Our target was an HTH gntR-type domain-containing protein from Actinomycetes, and the sequence used may represent just one domain of it. The site lay almost entirely on helices, mostly in the latter half of the chain, where hydrophobic and charged side chains are interspersed.

The target sequence was: MVEWTGRFAYKQVADDLRRRIAAGEFAETGQLPSLAQLQEKYGATVTVARAAINQLKADGLAVSHQGKGAFLTPNAGRAAQLADPAAAVTELREEVEKLRSEVGDLRRRVAVLEGD

The binder was a helical miniprotein of 90 residues, which started as: DSVIELLRKMLAFVGLLELAEKFLELAKQGLKGKKERRKARKIEREFKRNQRKARKLAETKEMKELLEDIEFYFGEIFEEFERLKKLAKQ

Structure prediction before any mutation:
Amino acid sequence: MVEWTGRFAYKQVADDLRRRIAAGEFAETGQLPSLAQLQEKYGATVTVARAAINQLKADGLAVSHQGKGAFLTPNAGRAAQLADPAAAVTELREEVEKLRSEVGDLRRRVAVLEGD
Amino acid sequence: DSVIELLRKMLAFVGLLELAEKFLELAKQGLKGKKERRKARKIEREFKRNQRKARKLAETKEMKELLEDIEFYFGEIFEEFERLKKLAKQ
Repeated sequence: MVEWTGRFAYKQVADDLRRRIAAGEFAETGQLPSLAQLQEKYGATVTVARAAINQLKADGLAVSHQGKGAFLTPNAGRAAQLADPAAAVTELREEVEKLRSEVGDLRRRVAVLEGD
Repeated sequence: DSVIELLRKMLAFVGLLELAEKFLELAKQGLKGKKERRKARKIEREFKRNQRKARKLAETKEMKELLEDIEFYFGEIFEEFERLKKLAKQ
């Protein structure tokens, strides 16, 4: 089997981990899979698994605790969801539309309080 | 790395949206106490500080439009906050 380069393998693992982070798979514990679990799931060497985790750390999505493994940074799930510019803009537009609706509701409630 | 720069840009916008949502929730509660009013002022100051940073990061037309909308609705909430403060003086 011809191995495509290790630098591309680790990017593919990191990309898939970003999708899983965005999907909320690690939200309860905040802990990313161990290197052994990454090797098993992706068929990757430990070097590729470590490089993928290092990429997530460079992205600001993860930190390591010695002896404890790798953990998500605050807001990593939201950040991973917004990493794709087109998807990020669409998601933020939806949030702004929700804000618009709620501000309208607030305005009506305040008007009632004023006796208008 | 362009990924890191993109993440910084998106987190700035998320942060402004979160501040606007917190300000809205305080306004919905009616700003009944000193504690709530202090929290609202803190949120307003934080929004203004981060607004300038986010403006420098908004490079595309679509990002600029999103920022303008967030700023507009934060201003609308601020106006309702001022009306609620007048009501609280009664």

Every structure and every binding outcome here came from computation, and none from experiment. Each variant was compared with the parent sequence, meaning the best design up to that point. Substitutions always refer to the binder.

We began with F13->Y in the binder's first helix, and the variant's affinity probably stayed level with that of the parent sequence. The starting design had no reliable placement on the target, and adding a hydroxyl to this ring did not give it one. F13 was kept.

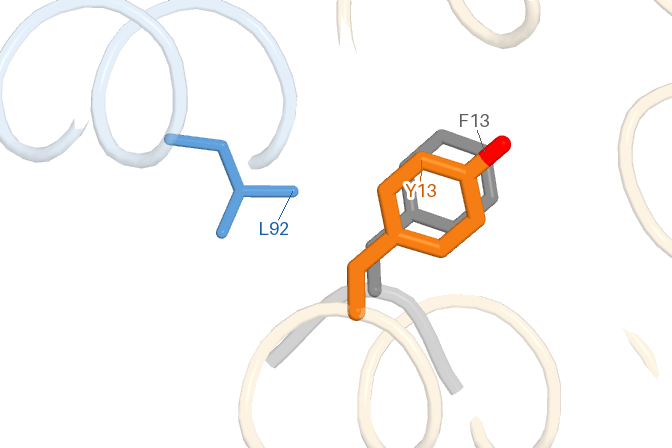
F13->Y is shown near target L92, with the old side chain in gray, the new one in orange and the target's residues in blue. Dashes in these pictures mark polar contacts in a single prediction; the discussion ignores those that don't recur across predictions.

With D69->S, in the third helix, predicted affinity was about the same as before. Serine removed a negative charge and shortened the side chain, but the binder's position remained uncertain, so there were no contacts to interpret. D69 stayed.

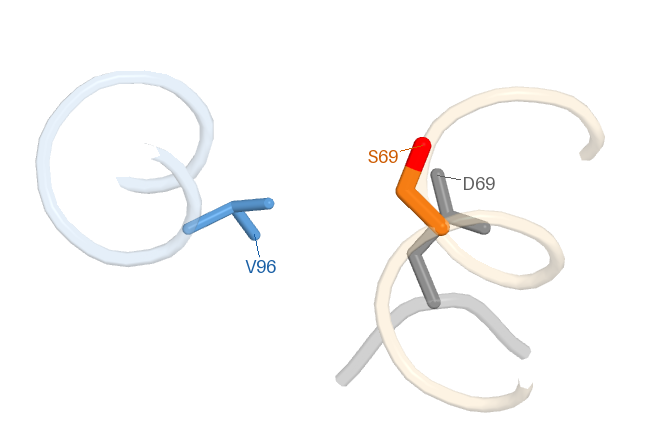
D69->S is shown with target V96.

Once L87->I was introduced, near the end of the third helix, the modelled interaction persisted essentially unaltered. Moving the branch point of this hydrophobic side chain still left the complex unresolved, and the substitution was dropped.

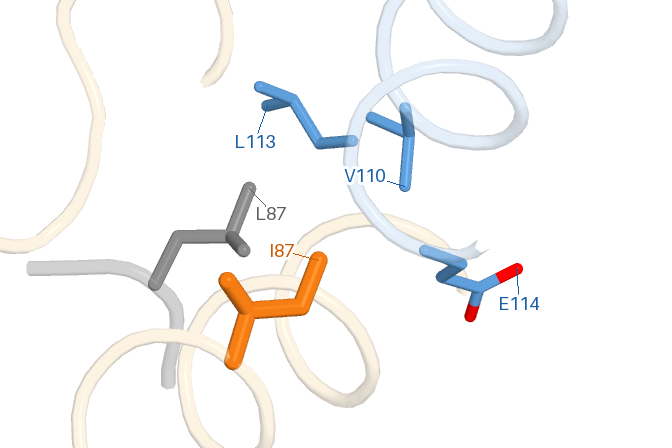
L87->I is shown with target V110, L113 and E114.

The K28->Y change, in the first helix, was predicted to be neutral for binding. It traded a flexible positive side chain for an aromatic ring, and with neither did the binder find a convincing position. The starting design remained the parent sequence.

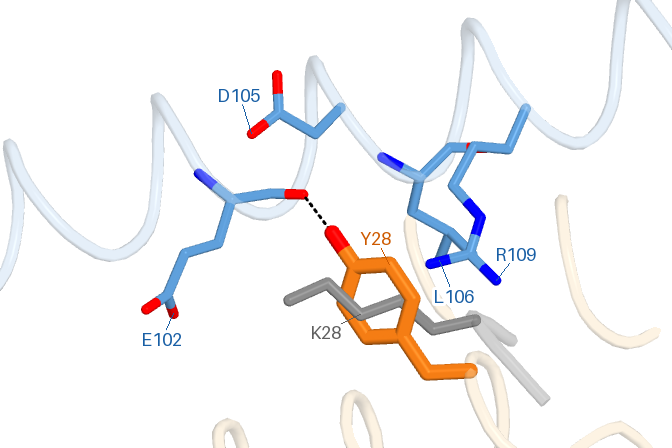
K28->Y is shown with target E102, D105, L106 and R109.

For L7->I, early in the first helix, affinity was estimated to be higher than that of the parent sequence. The binder now had a credible placement, with I7 resting against target A79 and A83. Alanines offer a shallow, nonpolar surface, and isoleucine, which branches close to the backbone, may have fitted it more snugly than leucine did. This was the same kind of swap we saw at position 87, so its value evidently depended on the surroundings. I7 was carried forward.

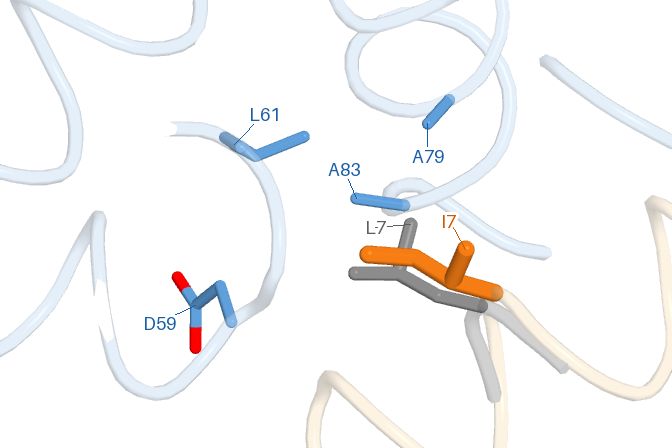
L7->I is shown with target D59, L61, A79 and A83.

The predicted effect of E76->Y, in the third helix, was negative. E76 had formed a salt bridge with target R107, and with tyrosine there, the complex as a whole became uncertain again. A neutral ring cannot replace that charge pairing, which plausibly helped hold the helix in position. We kept E76.

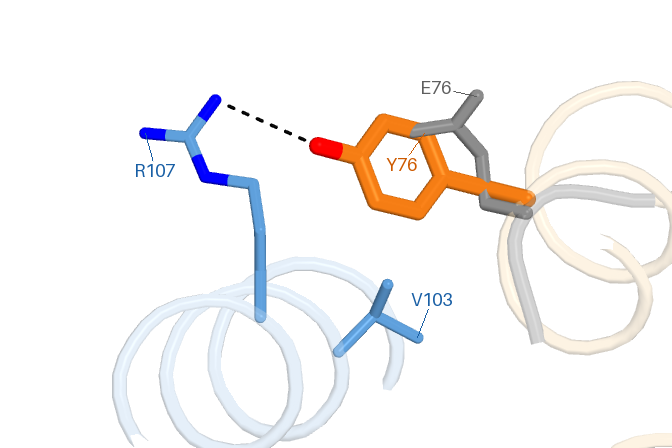
E76->Y is shown with target V103 and R107.

With Y73->F, also in the third helix, affinity probably rose above that of the parent sequence. Tyrosine had lain against target V96, L99 and R100, and phenylalanine kept those neighbours while also reaching V103. This patch is largely hydrophobic, so shedding a hydroxyl may have spared the cost of burying a polar group.

The rest of the interface shifted too. Binder M10 gained contact with target V89, and binder L17 and E21 with target L99, while binder L24 and A27 left target L106 and binder I77 drew back from target V103. F73 joined the parent sequence.

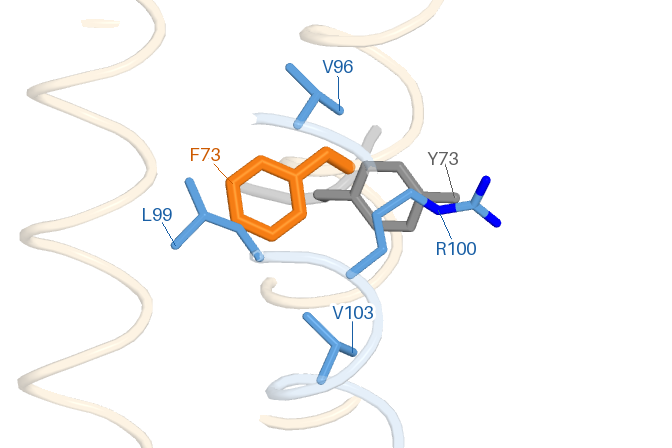
Y73->F is shown with target V96, L99, R100 and V103.

For L66->D, further back along that helix, predicted affinity was greatly diminished. Leucine had nestled against target V89, L92 and R93, whereas the aspartate variant had no dependable placement at all. You might expect an acid to welcome a nearby arginine. The likely problem was that a short, charged side chain could not cover the valine and leucine, and would be costly to bury between them. L66 was retained.

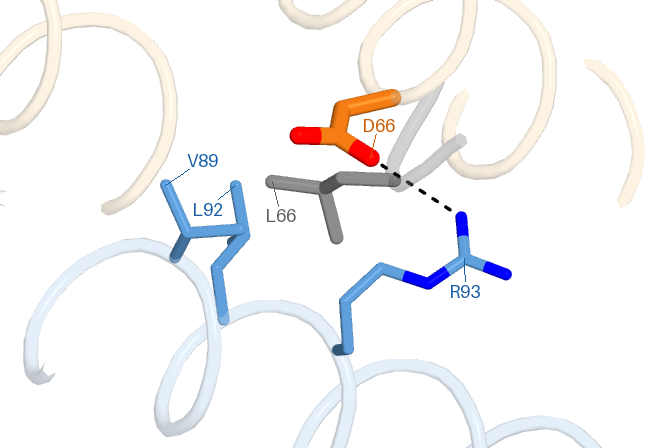
L66->D is shown with target V89, L92 and R93.

Once I4->A, L6->D and F72->A were introduced together, the modelled interaction strengthened. In the first helix, I4 had leaned on target D59, while alanine only grazed A58 and D59, and D6 sat against target P85 just as leucine had. In the third helix, A72 kept only a trace of phenylalanine's contact with target R100. Binder L24 also lost its contact with target V103.

These contacts did not explain the gain, and no single substitution could take the credit. They did suggest that large hydrophobic groups were dispensable at these positions. All three substitutions were carried forward.

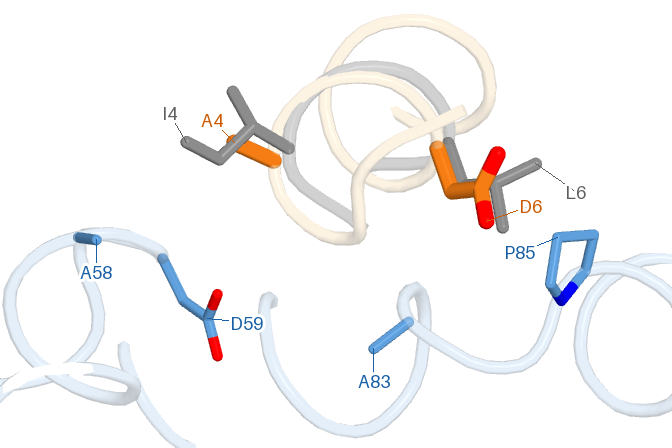
L6->D and I4->A are shown with target A58, D59, A83 and P85.

The A72->K change was roughly neutral for predicted binding. Lysine reached target R100, which alanine had hardly met, but it also brought one positive charge close to another. The extra contact and the repulsion may have cancelled out. A72 stayed in the parent sequence.

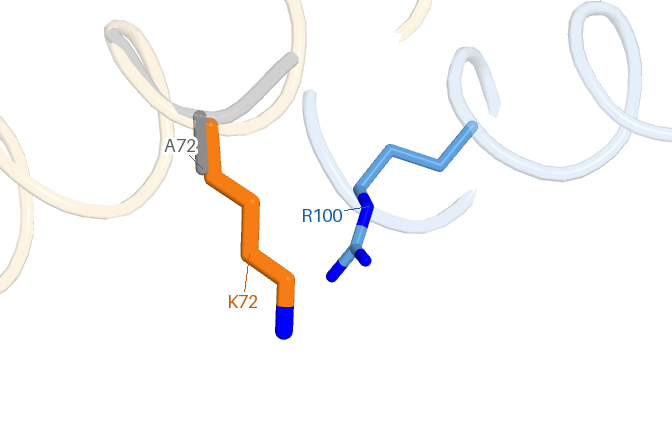
A72->K is shown with target R100.

For the variant combining D6->N, I7->L, L11->K and I77->V, affinity was estimated to be close to that of the parent sequence. In the first helix, N6 still met target P85, and L7 kept target A79 and A83 while adding L82. K11 lost the hold that leucine had on target L82, and binder M10 slipped away from target P85. In the third helix, V77 skimmed target V103 as isoleucine had.

Gains and losses may have balanced, and leucine at position 7 was at least tolerated in this company. None of the four substitutions was kept.

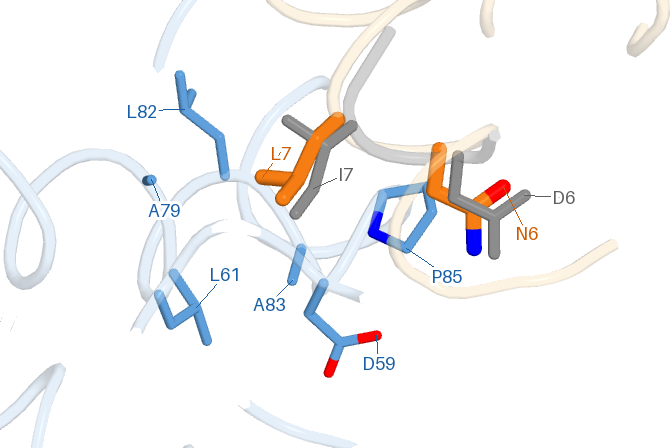
I7->L and D6->N are shown with target D59, L61, A79, L82, A83 and P85.

The joint effect of L11->E and E21->A, both in the first helix, was predicted to be positive. E11 maintained leucine's contact with target L82, presumably through the nonpolar stem of its side chain. E21 had touched target L99 but sat close to the like charge of target E95. Alanine gave up most of that contact and removed the repulsion. Meanwhile binder A4 settled against target D59, and binder L24 regained target V103.

Relief of the charge conflict was an attractive explanation, although the substitutions were never tested separately. Both went into the parent sequence.

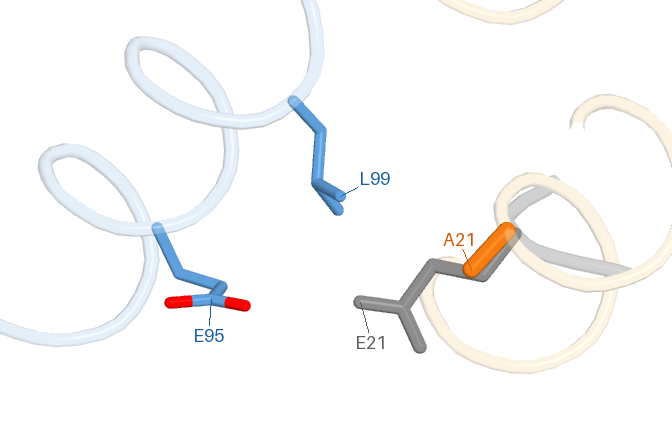
E21->A is shown with target E95 and L99.

With I7->L, K28->R, E80->I and L87->K together, affinity probably sank far below that of the parent sequence. L7 touched target A79 and L82 but no longer A83. R28 preserved lysine's salt bridge with target E102, but lost a backbone hydrogen bond involving target R109. In the third helix, I80 still lay against target L106 and R107, without glutamate's salt bridge to R107. K87 stayed on target L113 and hydrogen-bonded to its backbone, but lost leucine's contact with target E114.

Binder V3, A4 and M10 also came away from target A83, D59 and P85, respectively. With losses at both ends of the interface, we could not blame any one substitution, and the whole set was discarded.

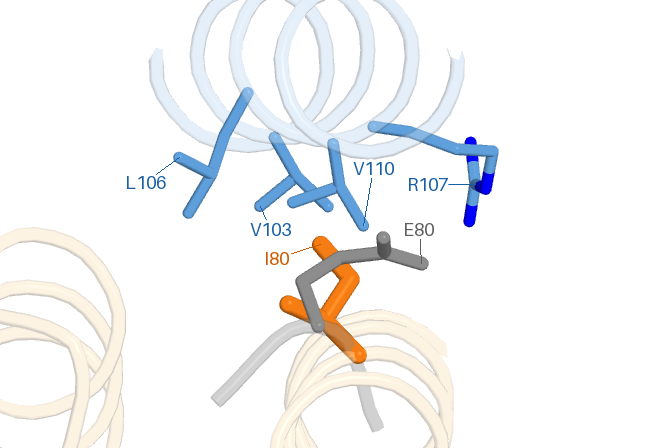
E80->I is shown with target V103, L106, R107 and V110.

With I7->M alone, predicted affinity was diminished. Methionine touched target A79 and A83 just as isoleucine had, although binder A4 lost its contact with target D59. The longer, more flexible side chain may have seated this end of the helix less well, so hydrophobicity alone did not seem sufficient. I7 remained.

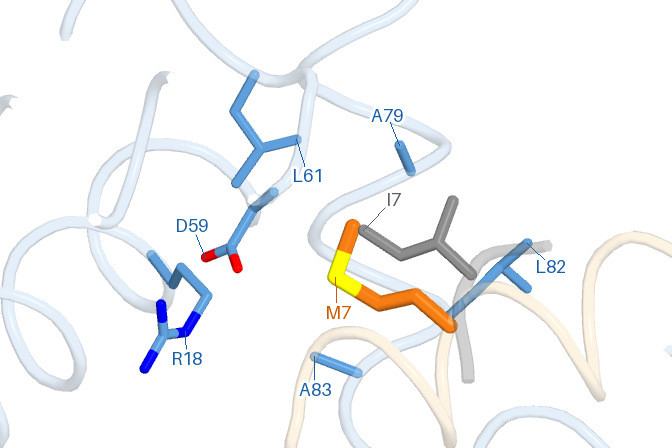
I7->M is shown with target R18, D59, L61, A79, L82 and A83.

Once V14->A, L17->M, K56->R and I77->A were introduced, the computed interaction grew stronger. In the first helix, A14 kept valine's contacts with target L82 and L92 but let go of R78. M17 kept leucine's contacts with target E95, V96 and L99, and extended to L92. Position 56, in the second helix, had no lasting contact with the target before or after, and position 77 still only brushed target V103. Binder A21 closed in on target L99, while binder L24 left target E102.

A smaller residue at 14 and a longer one at 17 may have shared the space around target L92 better, but neither was tested alone. All four substitutions were carried forward.

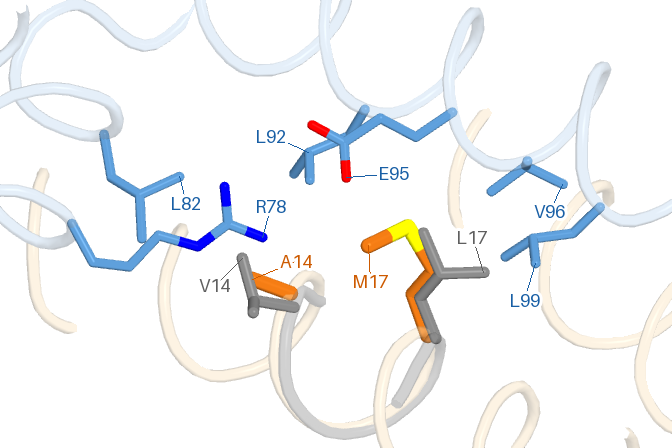
L17->M and V14->A are shown with target R78, L82, L92, E95, V96 and L99.

The I7->N change was predicted to hurt binding severely. In this parent sequence, isoleucine lay against target L61, A79 and A83, whereas asparagine made no persistent contact. Its neighbours came loose too, with binder V3 leaving target R18 and D59, and binder A4 leaving D59. A polar amide was probably a poor match for this nonpolar patch, and I7 was kept.

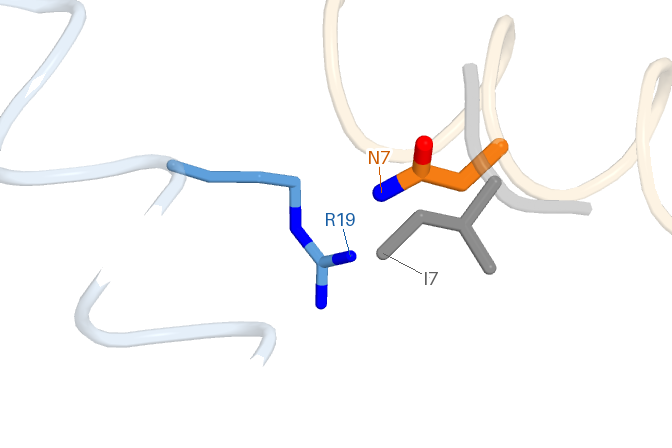
I7->N is shown with target R19, with the old binder superimposed on the new pose.

The best design overall was therefore the one that took in V14->A, L17->M, K56->R and I77->A, on top of the earlier L7->I, Y73->F, I4->A, L6->D, F72->A, L11->E and E21->A. It was predicted to bind far better than the starting design, with a confidently modelled interface.

Its sequence was: DSVAEDIRKMEAFAGLMELAAKFLELAKQGLKGKKERRKARKIEREFKRNQRKARRLAETKEMKELLEDIEAFFGEAFEEFERLKKLAKQ

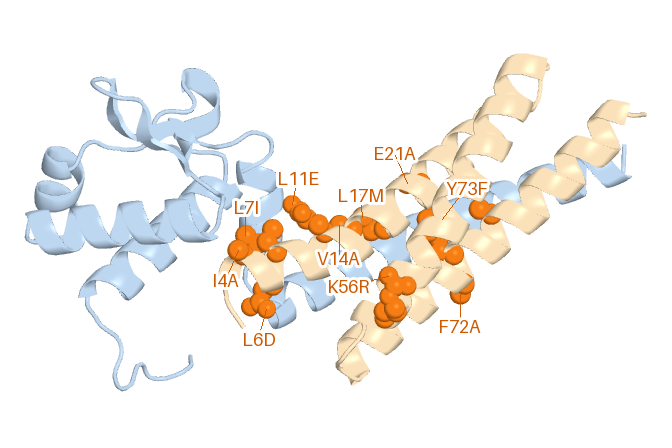
The final complex is shown with the target in pale blue, the binder in pale orange and the side chains that differ from the start as orange spheres.

So what did this target want? The predictions favored a hydrophobic face built from the binder's first and third helices. The clearest preferences were isoleucine at 7 against target L61, A79 and A83, leucine at 66 against target V89 and L92, and phenylalanine at 73 against target L99 and V103. Binder M10, A14 and M17 filled in between, and L84 and L87 extended the face to target V110 and L113. Small side chains sufficed at binder positions 4, 21, 72 and 77.

Around that face, the predictions favored complementary charges. In the final model, binder E18 paired with target R78, K28 with target E102, E65 and D69 with target R93, and R83 with target E114. Binder E76 now paired with target R100, and was the only one of these whose replacement alone was predicted to weaken binding.

The predictions argued against asparagine or methionine at 7, aspartate at 66, and tyrosine at 73 or 76. More tentatively, they discouraged an acid facing target E95, although some like-charge pairs survived in the final design.